Scientist: This site on a bacterial ModE family transcriptional regulator is mostly helical, with hydrophobic side chains lying among acidic and basic ones. How does a nanobody cover the greasy parts while accommodating the charges beside them?

The target sequence is: MRCEIRLLLYDPAGRPFMGVGTLWLLQRIDALASVRQAALDMEMSYPKALRMIQQLENQLGQPVVVRTRGGRAHGGAVLTPFGRGFVEGYIQLIHELQDTADARISGFIRPPG

The starting nanobody is: QVQLVESGGGLVQPGGSLRLSCAASGFTFGILGAGWFRQDPGKEREFVAALDWGNGYTAYADSVKGRFTISRDNAKNTLYLQMNNPKPEDTAVYYCARLRGYIGRYTESDADYWGQGTQVTVSS

Predicted structure:
């Protein structure tokens, strides 16, 4: 049996600024080296993708995405070293929570004999 | 232009081994998930194994755990599945998939790109 952990990070005002949608976007930016191509691949508007990135960067106080020289149609971009580390840490935390949940859930789904 | 191309399928004896490859082009795996699924005709694709490319975390279906190993070659942008001690029930078309998010989700709905598949047949 497996469970799925979804981790939302909230700002002090109670607004979410990091979750699965932003993770998917950052992964596509890394894969395609382009914010515009990443947004198109997700069927997301370019302005929405930019807002999601800006909201994350505002809360983390660090750039996560930086434009690369020579990108076409304003789409050339890479994750910063900080941004890559953040995404990897976010994913690693979910795996640790997932392993803990998997170990614990069988204890309360199966009634004691 | 995103492509996943599987190779290495074929006929294998029970107790033997086979290695599947999946070469990616048009993107880099980077920090994406990548996985293998398999399918019998007329059924949904079933999860086999997955890997988080960035941190190397892996997950396996119970039916293949201990026998199959998923791995990657970052320089070649290529995913592998080492199939040791295959059984007749492992016979299927094997598909490579690019996975969104993290690999805690084990259904075909987690995949956003698929390869064309490669047939693996384990003789009886």
């Amino acid at each position: 049996m497996r469970c799925e952990i979804r981790l939302l990070l909230y700002d002090p005002a109670g607004r979410p600024f990091m979750g699965v949608g932003t993770l998917w976007l950052l992964q596509r930016i890394d894969a395609l080296a382009s914010v515009r191509q990443a947004a198109l691949d997700m069927e997301m508007s370019y302005p929405k993708a930019l807002r999601m990135i800006q909201q994350l960067e505002n809360q983390l106080g660090q750039p996560v995405v930086v434009r690369t020289r020579g990108g076409r149609a304003h789409g050339g971009a890479v994750l910063t070293p900080f941004g890559r580390g953040f995404v990897e840490g976010y994913i690693q935390l979910i795996h640790e929570l997932q392993d803990t949940a998997d170990a614990r859930i069988s204890g309360f789904i199966r009634p004691p004999g | 232009q995103v492509q996943l191309v599987e190779s290495g399928g074929g006929l294998v004896q029970p107790g033997g081994s086979l290695r599947l490859s999946c070469a990616a082009s048009g993107f880099t795996f980077g920090i994406l998930g990548a996985g293998w699924f398999r399918q019998d005709p007329g059924k949904e694709r079933e999860f086999v194994a997955a890997l988080d490319w960035g941190n190397g975390y892996t997950a396996y279906a119970d039916s293949v755990k201990g026998r199959f190993t998923i791995s990657r070659d970052n320089a070649k942008n290529t995913l592998y599945l080492q199939m040791n001690n295959p059984k007749p029930e492992d016979t299927a078309v094997y598909y490579c998939a690019r996975l969104r998010g993290y690999i805690g989700r084990y259904t075909e709905s987690d995949a956003d790109y698929w390869g064309q598949g490669t047939q693996v047949t384990v003789s009886s």

Colleague: We can examine that through replacements in the binder. All structures and binding changes here are computed predictions, not observations. Each step is compared with the reference, the best design so far, and only a predicted gain is carried forward. Numbering runs sequentially along each chain, without an antibody scheme.

Scientist: The first step puts valine in place of Ile31 in CDR1. The isoleucine rests against target Gln27, Asp30 and Val87, and its backbone hydrogen-bonds to the first two. What happens?

Colleague: The predicted loss is large, and the variant has no reliable binding pose. Valine is one carbon shorter, so it may fail to fill the space between these helices.

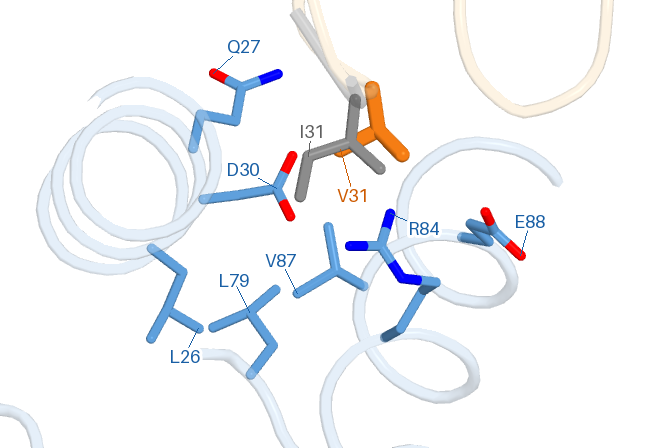
Valine in place of Ile31, overlaid on the reference pose near target Gln27, Asp30 and Val87, with the old side chain gray, the new orange and target residues blue. Only one of the repeated predictions is pictured each time, with dashes for its possible hydrogen bonds; the text follows the consensus of the predictions, so the two can differ.

Scientist: What about methionine in place of Leu32, the CDR1 neighbour that touches target Gln27 and Ala31?

Colleague: That is expected to reduce affinity. Methionine keeps both partners, and binder Ile31 even adds contact with target Glu88, so the contacts don't explain it. Ordering a more flexible side chain may carry a cost.

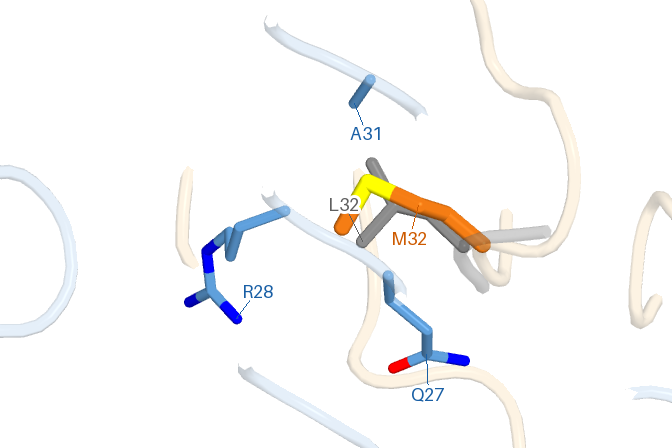
Methionine in place of Leu32, beside target Gln27, Arg28 and Ala31.

Scientist: In CDR3, take aspartate in place of Arg100 and isoleucine in place of Tyr113. The arginine lies against target Trp24, and the tyrosine hydrogen-bonds to target Asp41.

Colleague: Together they bring a large predicted loss, with no dependable pose. Aspartate lacks arginine's reach and isoleucine lacks a hydroxyl, so either could be responsible.

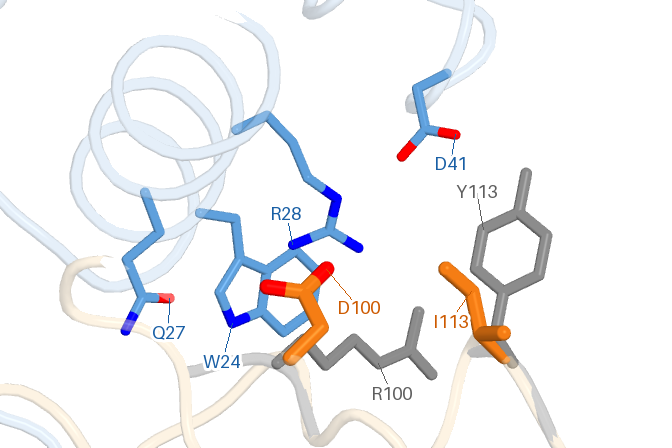
Aspartate in place of Arg100 and isoleucine in place of Tyr113, overlaid on the reference pose near target Trp24 and Asp41.

Scientist: And histidine in place of Leu32, against target Gln27 and Ala31?

Colleague: It is expected to reduce affinity sharply, and the binder's placement becomes uncertain. A rigid, polar ring probably imitates leucine even less well than methionine does.

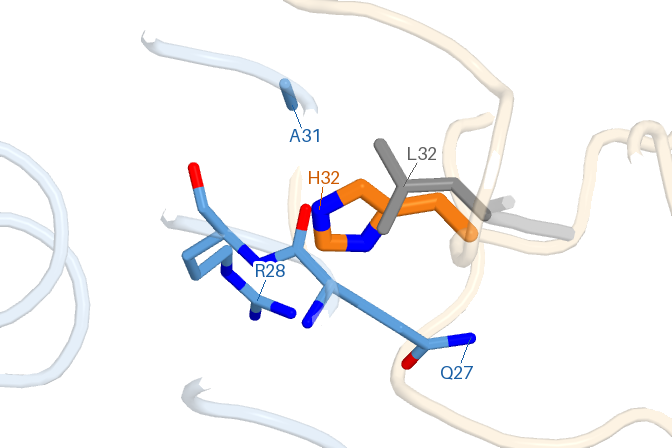
Histidine in place of Leu32, overlaid on the reference pose near target Gln27, Arg28 and Ala31.

Scientist: Next come leucine in place of Arg100, which meets target Trp24, and tyrosine in place of Asp112. That CDR3 aspartate forms a salt bridge with target Arg28, though it also lies near target Asp41.

Colleague: The pair gives a predicted loss, without a trustworthy pose. Removing the salt bridge could matter, as could changing the tryptophan's partner, but the effects can't be separated.

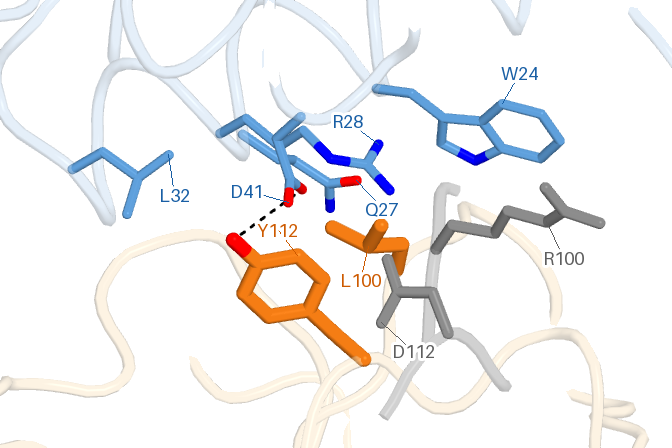
Leucine in place of Arg100 and tyrosine in place of Asp112, near target Trp24, Arg28 and Asp41.

Scientist: What of leucine in place of Ile31, with glycine in place of Asn55? The isoleucine contacts target Gln27, Asp30 and Val87, while the CDR2 asparagine only grazes target Glu88, Ile91, Gln92 and His95.

Colleague: This is expected to enhance affinity greatly, and both replacements enter the reference. Leu31 keeps the backbone hydrogen bonds and nestles against target Asp30, Arg84, Val87 and Glu88, while Gly55 has no lasting contact. Binder Trp53 now meets target Ile91, and the backbone of binder Arg100 bonds to target Arg28. However, binder Tyr102 loses its bond to the target's Ile5 backbone, and binder Arg105 parts from target Glu4. Leucine's shape may fit better between the helices, though glycine could also help by relaxing CDR2.

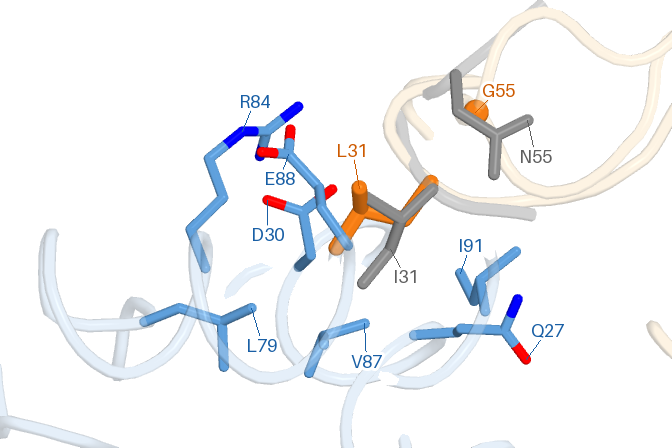
Leucine in place of Ile31 and glycine in place of Asn55, near target Asp30, Arg84, Val87 and Glu88.

Scientist: Now consider alanine in place of Leu32 and tryptophan in place of Tyr102. The leucine touches target Gln27 and Ala31, and the CDR3 tyrosine now lies against target Glu4, Val20 and Trp24.

Colleague: A large loss is predicted, and no pose is convincing. Alanine may leave a gap or tryptophan may crowd its neighbours, but neither is tested alone.

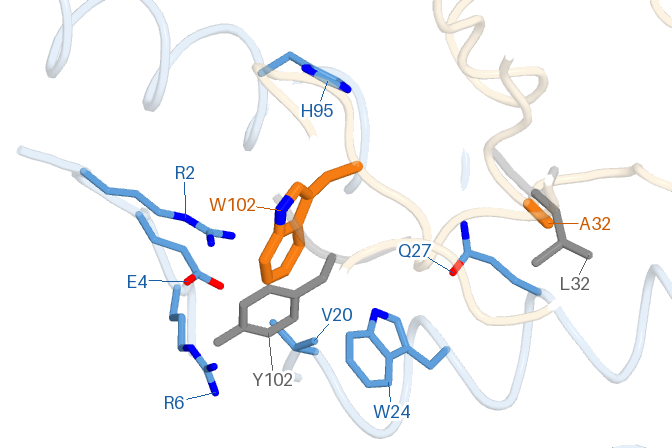
Alanine in place of Leu32 and tryptophan in place of Tyr102, overlaid on the reference pose near target Glu4, Val20, Trp24 and Gln27.

Scientist: How about tyrosine in place of Asp52 and glutamine in place of Arg98? The CDR2 aspartate hydrogen-bonds to target His95. The CDR3 arginine pairs with target Asp41, close to the like charge of target Arg28.

Colleague: They are expected to reduce affinity. Tyr52 rests on target Ile91 and His95, but Gln98 has no stable partner. Elsewhere, CDR3 regains contacts with target Arg2, Glu4 and Ile5, while binder Arg100 loses its bond to target Arg28 and binder Asp110 its salt bridge with target Arg2. The new contacts apparently don't repay the lost polar ones.

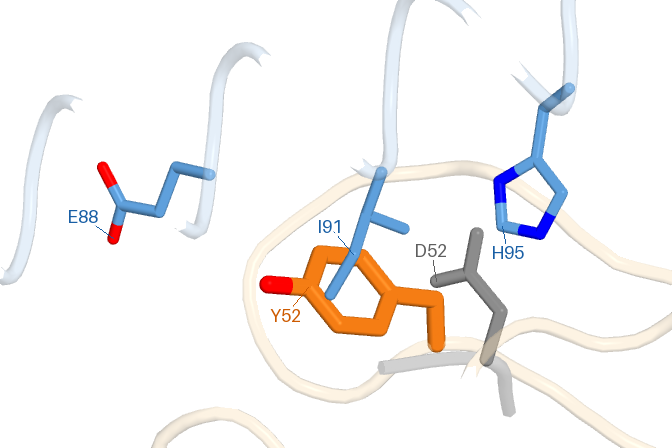
Tyrosine in place of Asp52, beside target Glu88, Ile91 and His95.

Scientist: Suppose we have threonine in place of both Leu32 and Asp112. The leucine sits on target Gln27 and Ala31, and the aspartate pairs with target Arg28.

Colleague: The predicted loss is large, and the pose is unresolved. Threonine offers neither leucine's hydrophobic reach nor aspartate's charge, so both replacements may contribute.

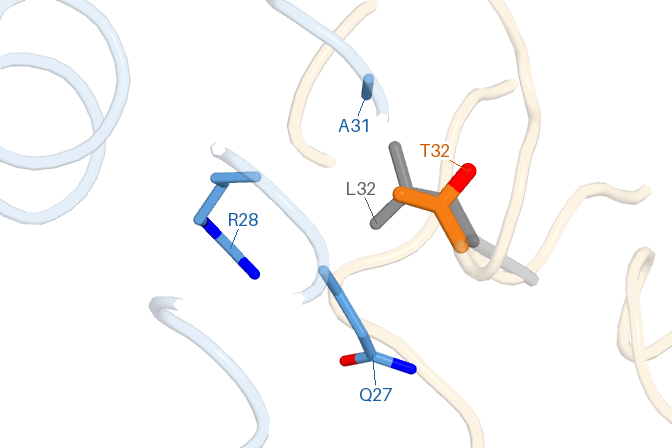
Threonine in place of Leu32, near target Gln27, Arg28 and Ala31.

Scientist: What follows from valine in place of Tyr57 in CDR2 and proline in place of Arg105 in CDR3? The old residues lean on target His95 and Arg2, respectively.

Colleague: That step is expected to reduce affinity greatly. Valine still meets target His95, but proline scarcely reaches target Arg2, and binder Arg100 loses its bond to target Arg28. Proline may distort the loop here, although the smaller valine could share the blame.

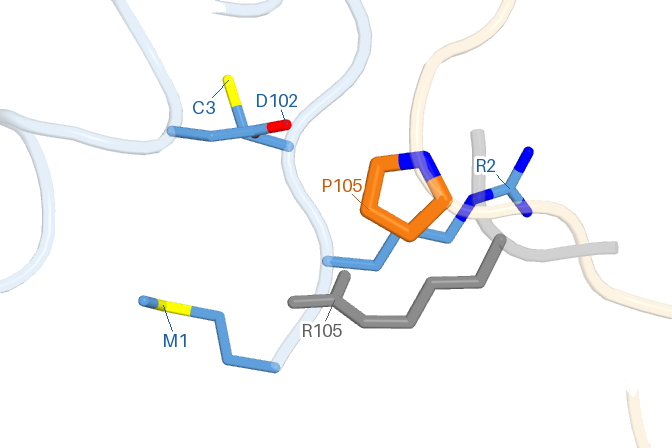
Proline in place of Arg105, near target Met1, Arg2 and Cys3.

Scientist: And tryptophan in place of Leu31, which sits among target Asp30, Arg84, Val87 and Glu88?

Colleague: It brings a large predicted loss and leaves no reliable pose. With the smaller valine also disfavored, this space seems to need a close match in size and shape.

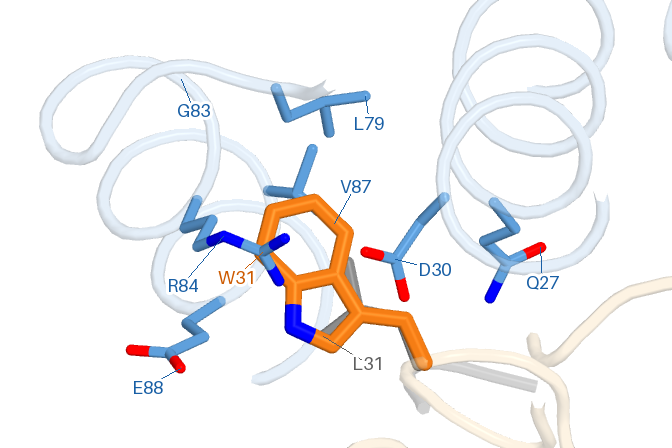
Tryptophan in place of Leu31, among target Asp30, Arg84, Val87 and Glu88.

Scientist: Also in CDR1, there is tryptophan in place of Thr28, whose backbone hydrogen-bonds to the backbone of target Ala31.

Colleague: A loss is predicted, although that bond survives. Binder Tyr113 gains a hydrogen bond to target Asp41, while binder Arg100 loses its own to target Arg28. That exchange offers no clear explanation.

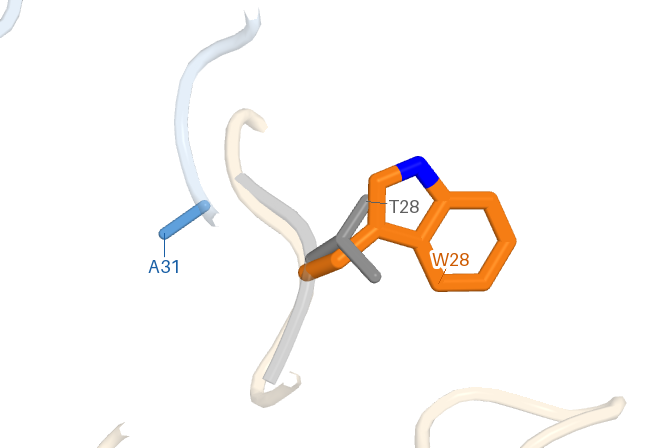
Tryptophan in place of Thr28, beside target Ala31.

Scientist: Take glutamate in place of Gly30 and threonine in place of Arg105. The CDR1 glycine just brushes target Asp30, and the arginine lies along target Arg2.

Colleague: These are expected to reduce affinity substantially, with no settled pose. Glutamate might repel target Asp30, or threonine might give up useful CDR3 contact.

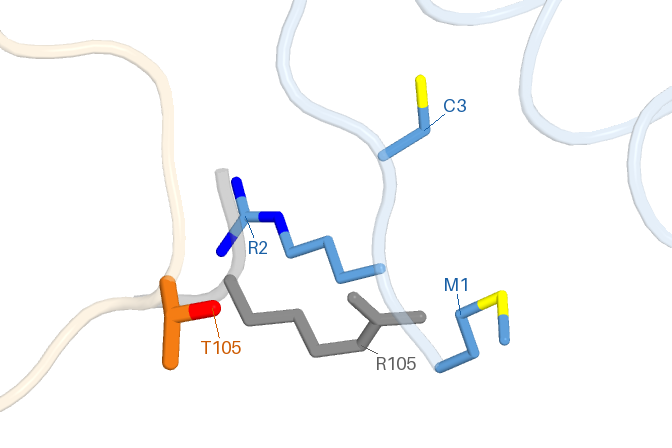
Threonine in place of Arg105, near target Met1, Arg2 and Cys3.

Scientist: What about tyrosine in place of Phe27, with threonine in place of Leu32? Both old CDR1 residues touch target Ala31, and the leucine also meets target Gln27.

Colleague: The result is a large predicted loss and an uncertain placement. Both replacements add a hydroxyl near a nonpolar contact, which may be costly to bury, though their shares are unknown.

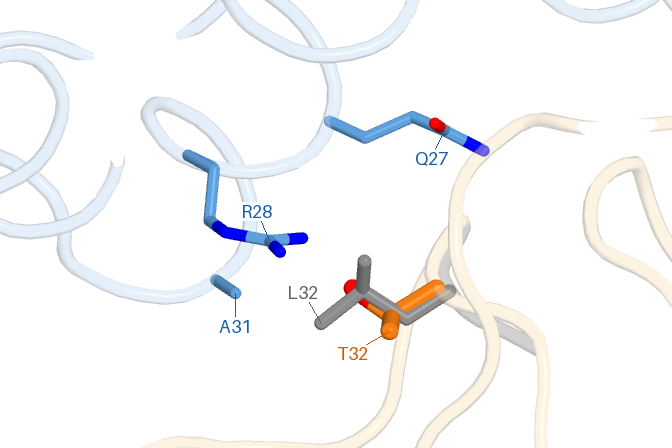
Threonine in place of Leu32, beside target Gln27, Arg28 and Ala31.

Scientist: This step combines valine in place of Tyr57, which rests on target His95, with histidine in place of Tyr113, now only skimming target Asp41.

Colleague: It is expected to reduce affinity. Both positions keep similar contacts, while binder Arg100 loses its bond to target Arg28. Both designs containing Val57 fare worse, which suggests valine is too small, without isolating it.

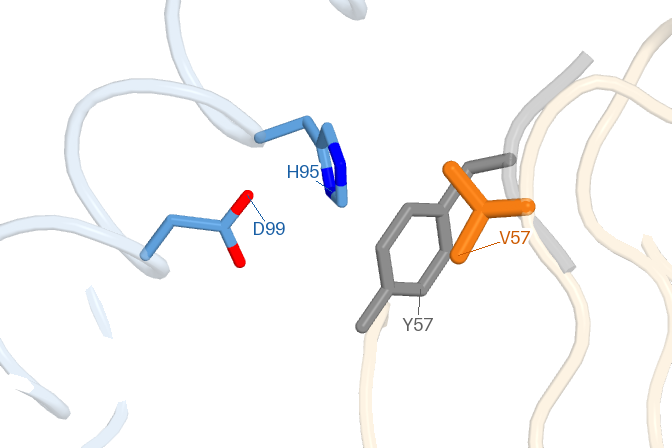
Valine in place of Tyr57, near target His95 and Asp99.

Scientist: Then glycine in place of Tyr102 and valine in place of Ile103? The tyrosine contacts target Glu4, Val20 and Trp24, and the isoleucine contacts target Ile94.

Colleague: Predicted affinity is about unchanged, so the reference stays. Gly102 has no persistent contact, Val103 hardly reaches target Gln98, and binder Asp110 loses its salt bridge with target Arg2. Perhaps the old side chains contribute little, or a freer loop offsets their removal.

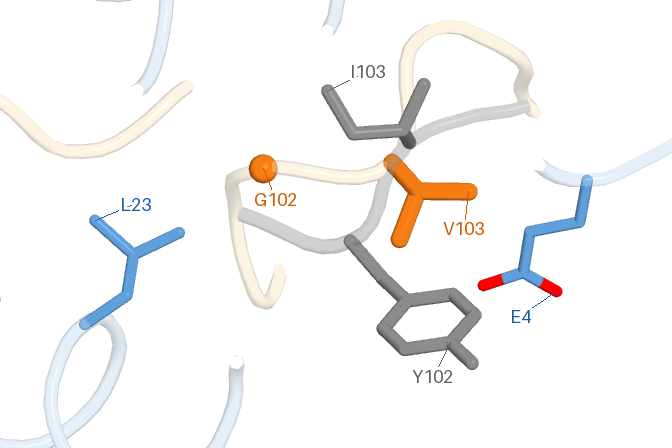
Glycine in place of Tyr102 and valine in place of Ile103, near target Glu4 and Leu23, with the old binder overlaid on the new pose.

Scientist: How does arginine in place of Tyr57 fare, where the ring meets target His95?

Colleague: Essentially no change is predicted, and it isn't kept. Arginine preserves that contact and adds a salt bridge with target Asp99. Binder Phe27 reaches target Leu32, while binder Arg100 loses its bond to target Arg28. These may cancel, and exposed salt bridges often add little because water competes for the charges.

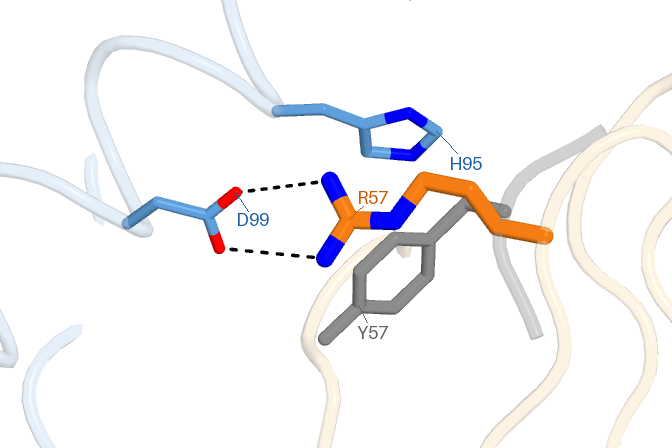
Arginine in place of Tyr57, near target His95 and Asp99.

Scientist: Consider leucine in place of Thr28 with valine in place of Ile103. The threonine shares a backbone hydrogen bond with target Ala31, and the isoleucine touches target Ile94.

Colleague: That gives a predicted loss. The backbone bond remains and binder Leu32 adds contact with target Arg28, but Val103 only grazes target Ile94 and His95. Thinner packing could matter, as could extra bulk at position 28, given the tryptophan result there.

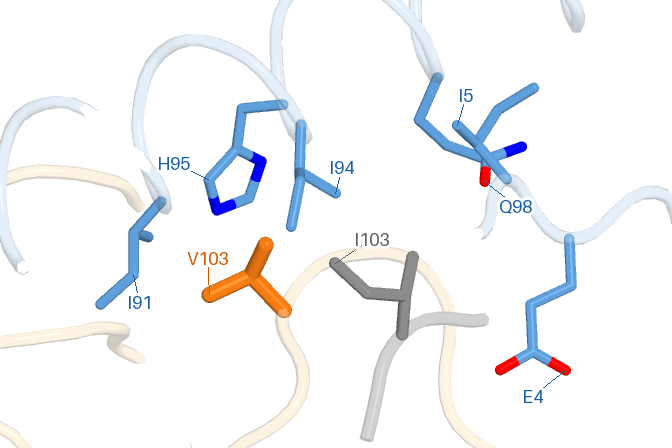
Valine in place of Ile103, near target Ile94, His95 and Gln98.

Scientist: And proline in place of Tyr102, whose ring lies against target Glu4, Val20 and Trp24?

Colleague: This replacement is expected to enhance affinity and joins the reference. Proline settles against target Leu23, Ile91 and Ile94. Binder Tyr57 gains a hydrogen bond to target Asp99, the backbone of binder Gly104 bonds to target Arg2, and binder Arg105 pairs with target Glu4 again. Meanwhile, binder Trp53 leaves target Ile91, and binder Asp110 loses its salt bridge with target Arg2. The compact ring probably suits this hydrophobic patch and steadies the loop, which glycine would not do.

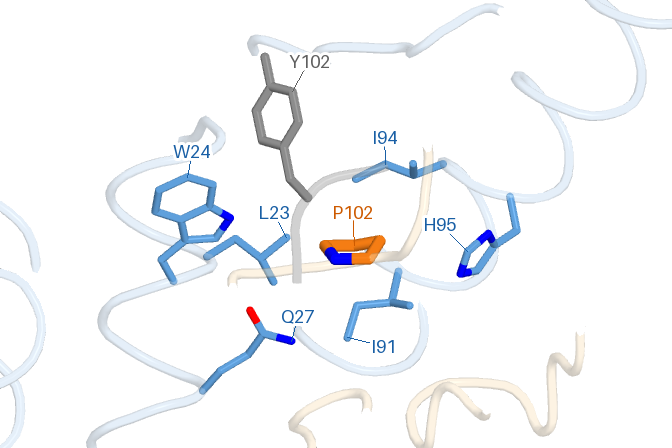
Proline in place of Tyr102, near target Leu23, Ile91 and Ile94, with the old binder overlaid on the new pose.

Scientist: Which design comes out best overall?

Colleague: The one with leucine in place of Ile31, glycine in place of Asn55 and proline in place of Tyr102. Its predicted gain over the start is large, and its interface is modelled with confidence.

Its sequence is: QVQLVESGGGLVQPGGSLRLSCAASGFTFGLLGAGWFRQDPGKEREFVAALDWGGGYTAYADSVKGRFTISRDNAKNTLYLQMNNPKPEDTAVYYCARLRGPIGRYTESDADYWGQGTQVTVSS

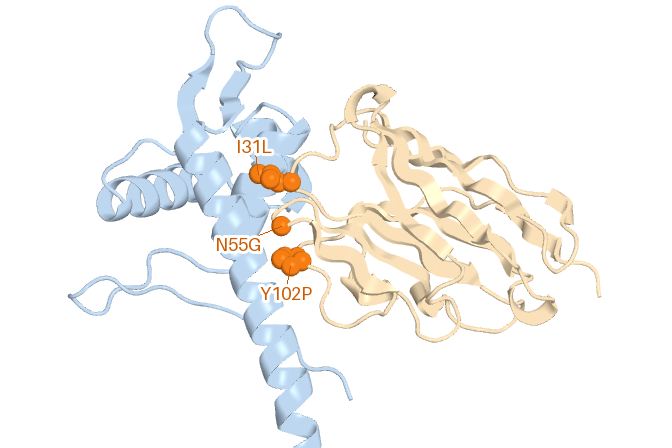
The whole final complex, with the target pale blue, the binder pale orange and side chains that differ from the start as orange spheres.

Scientist: So what does this target want from a binder?

Colleague: In CDR1, the predictions favor medium-sized hydrophobic side chains: Leu31 between target Asp30 and the helix bearing Val87, and Leu32 against target Gln27 and Ala31. Binder Phe27 and the backbone of Thr28 also hold target Ala31. In CDR3, they favor a compact proline at position 102, against target Leu23, Ile91 and Ile94.

Around these, they favor keeping binder Arg98 opposite target Asp41, and likewise Asp112 opposite Arg28, Arg105 opposite Glu4, Asp52 by His95 and Arg100 on Trp24, although that evidence comes from paired replacements. Binder position 57 accepts tyrosine or arginine, both long enough to span target His95 and Asp99.

The predictions argue against valine or tryptophan at binder position 31, any of the tested departures from Leu32, and bulky residues at position 28. Less certainly, they also disfavor stripping away the charged partners that surround the hydrophobic contacts.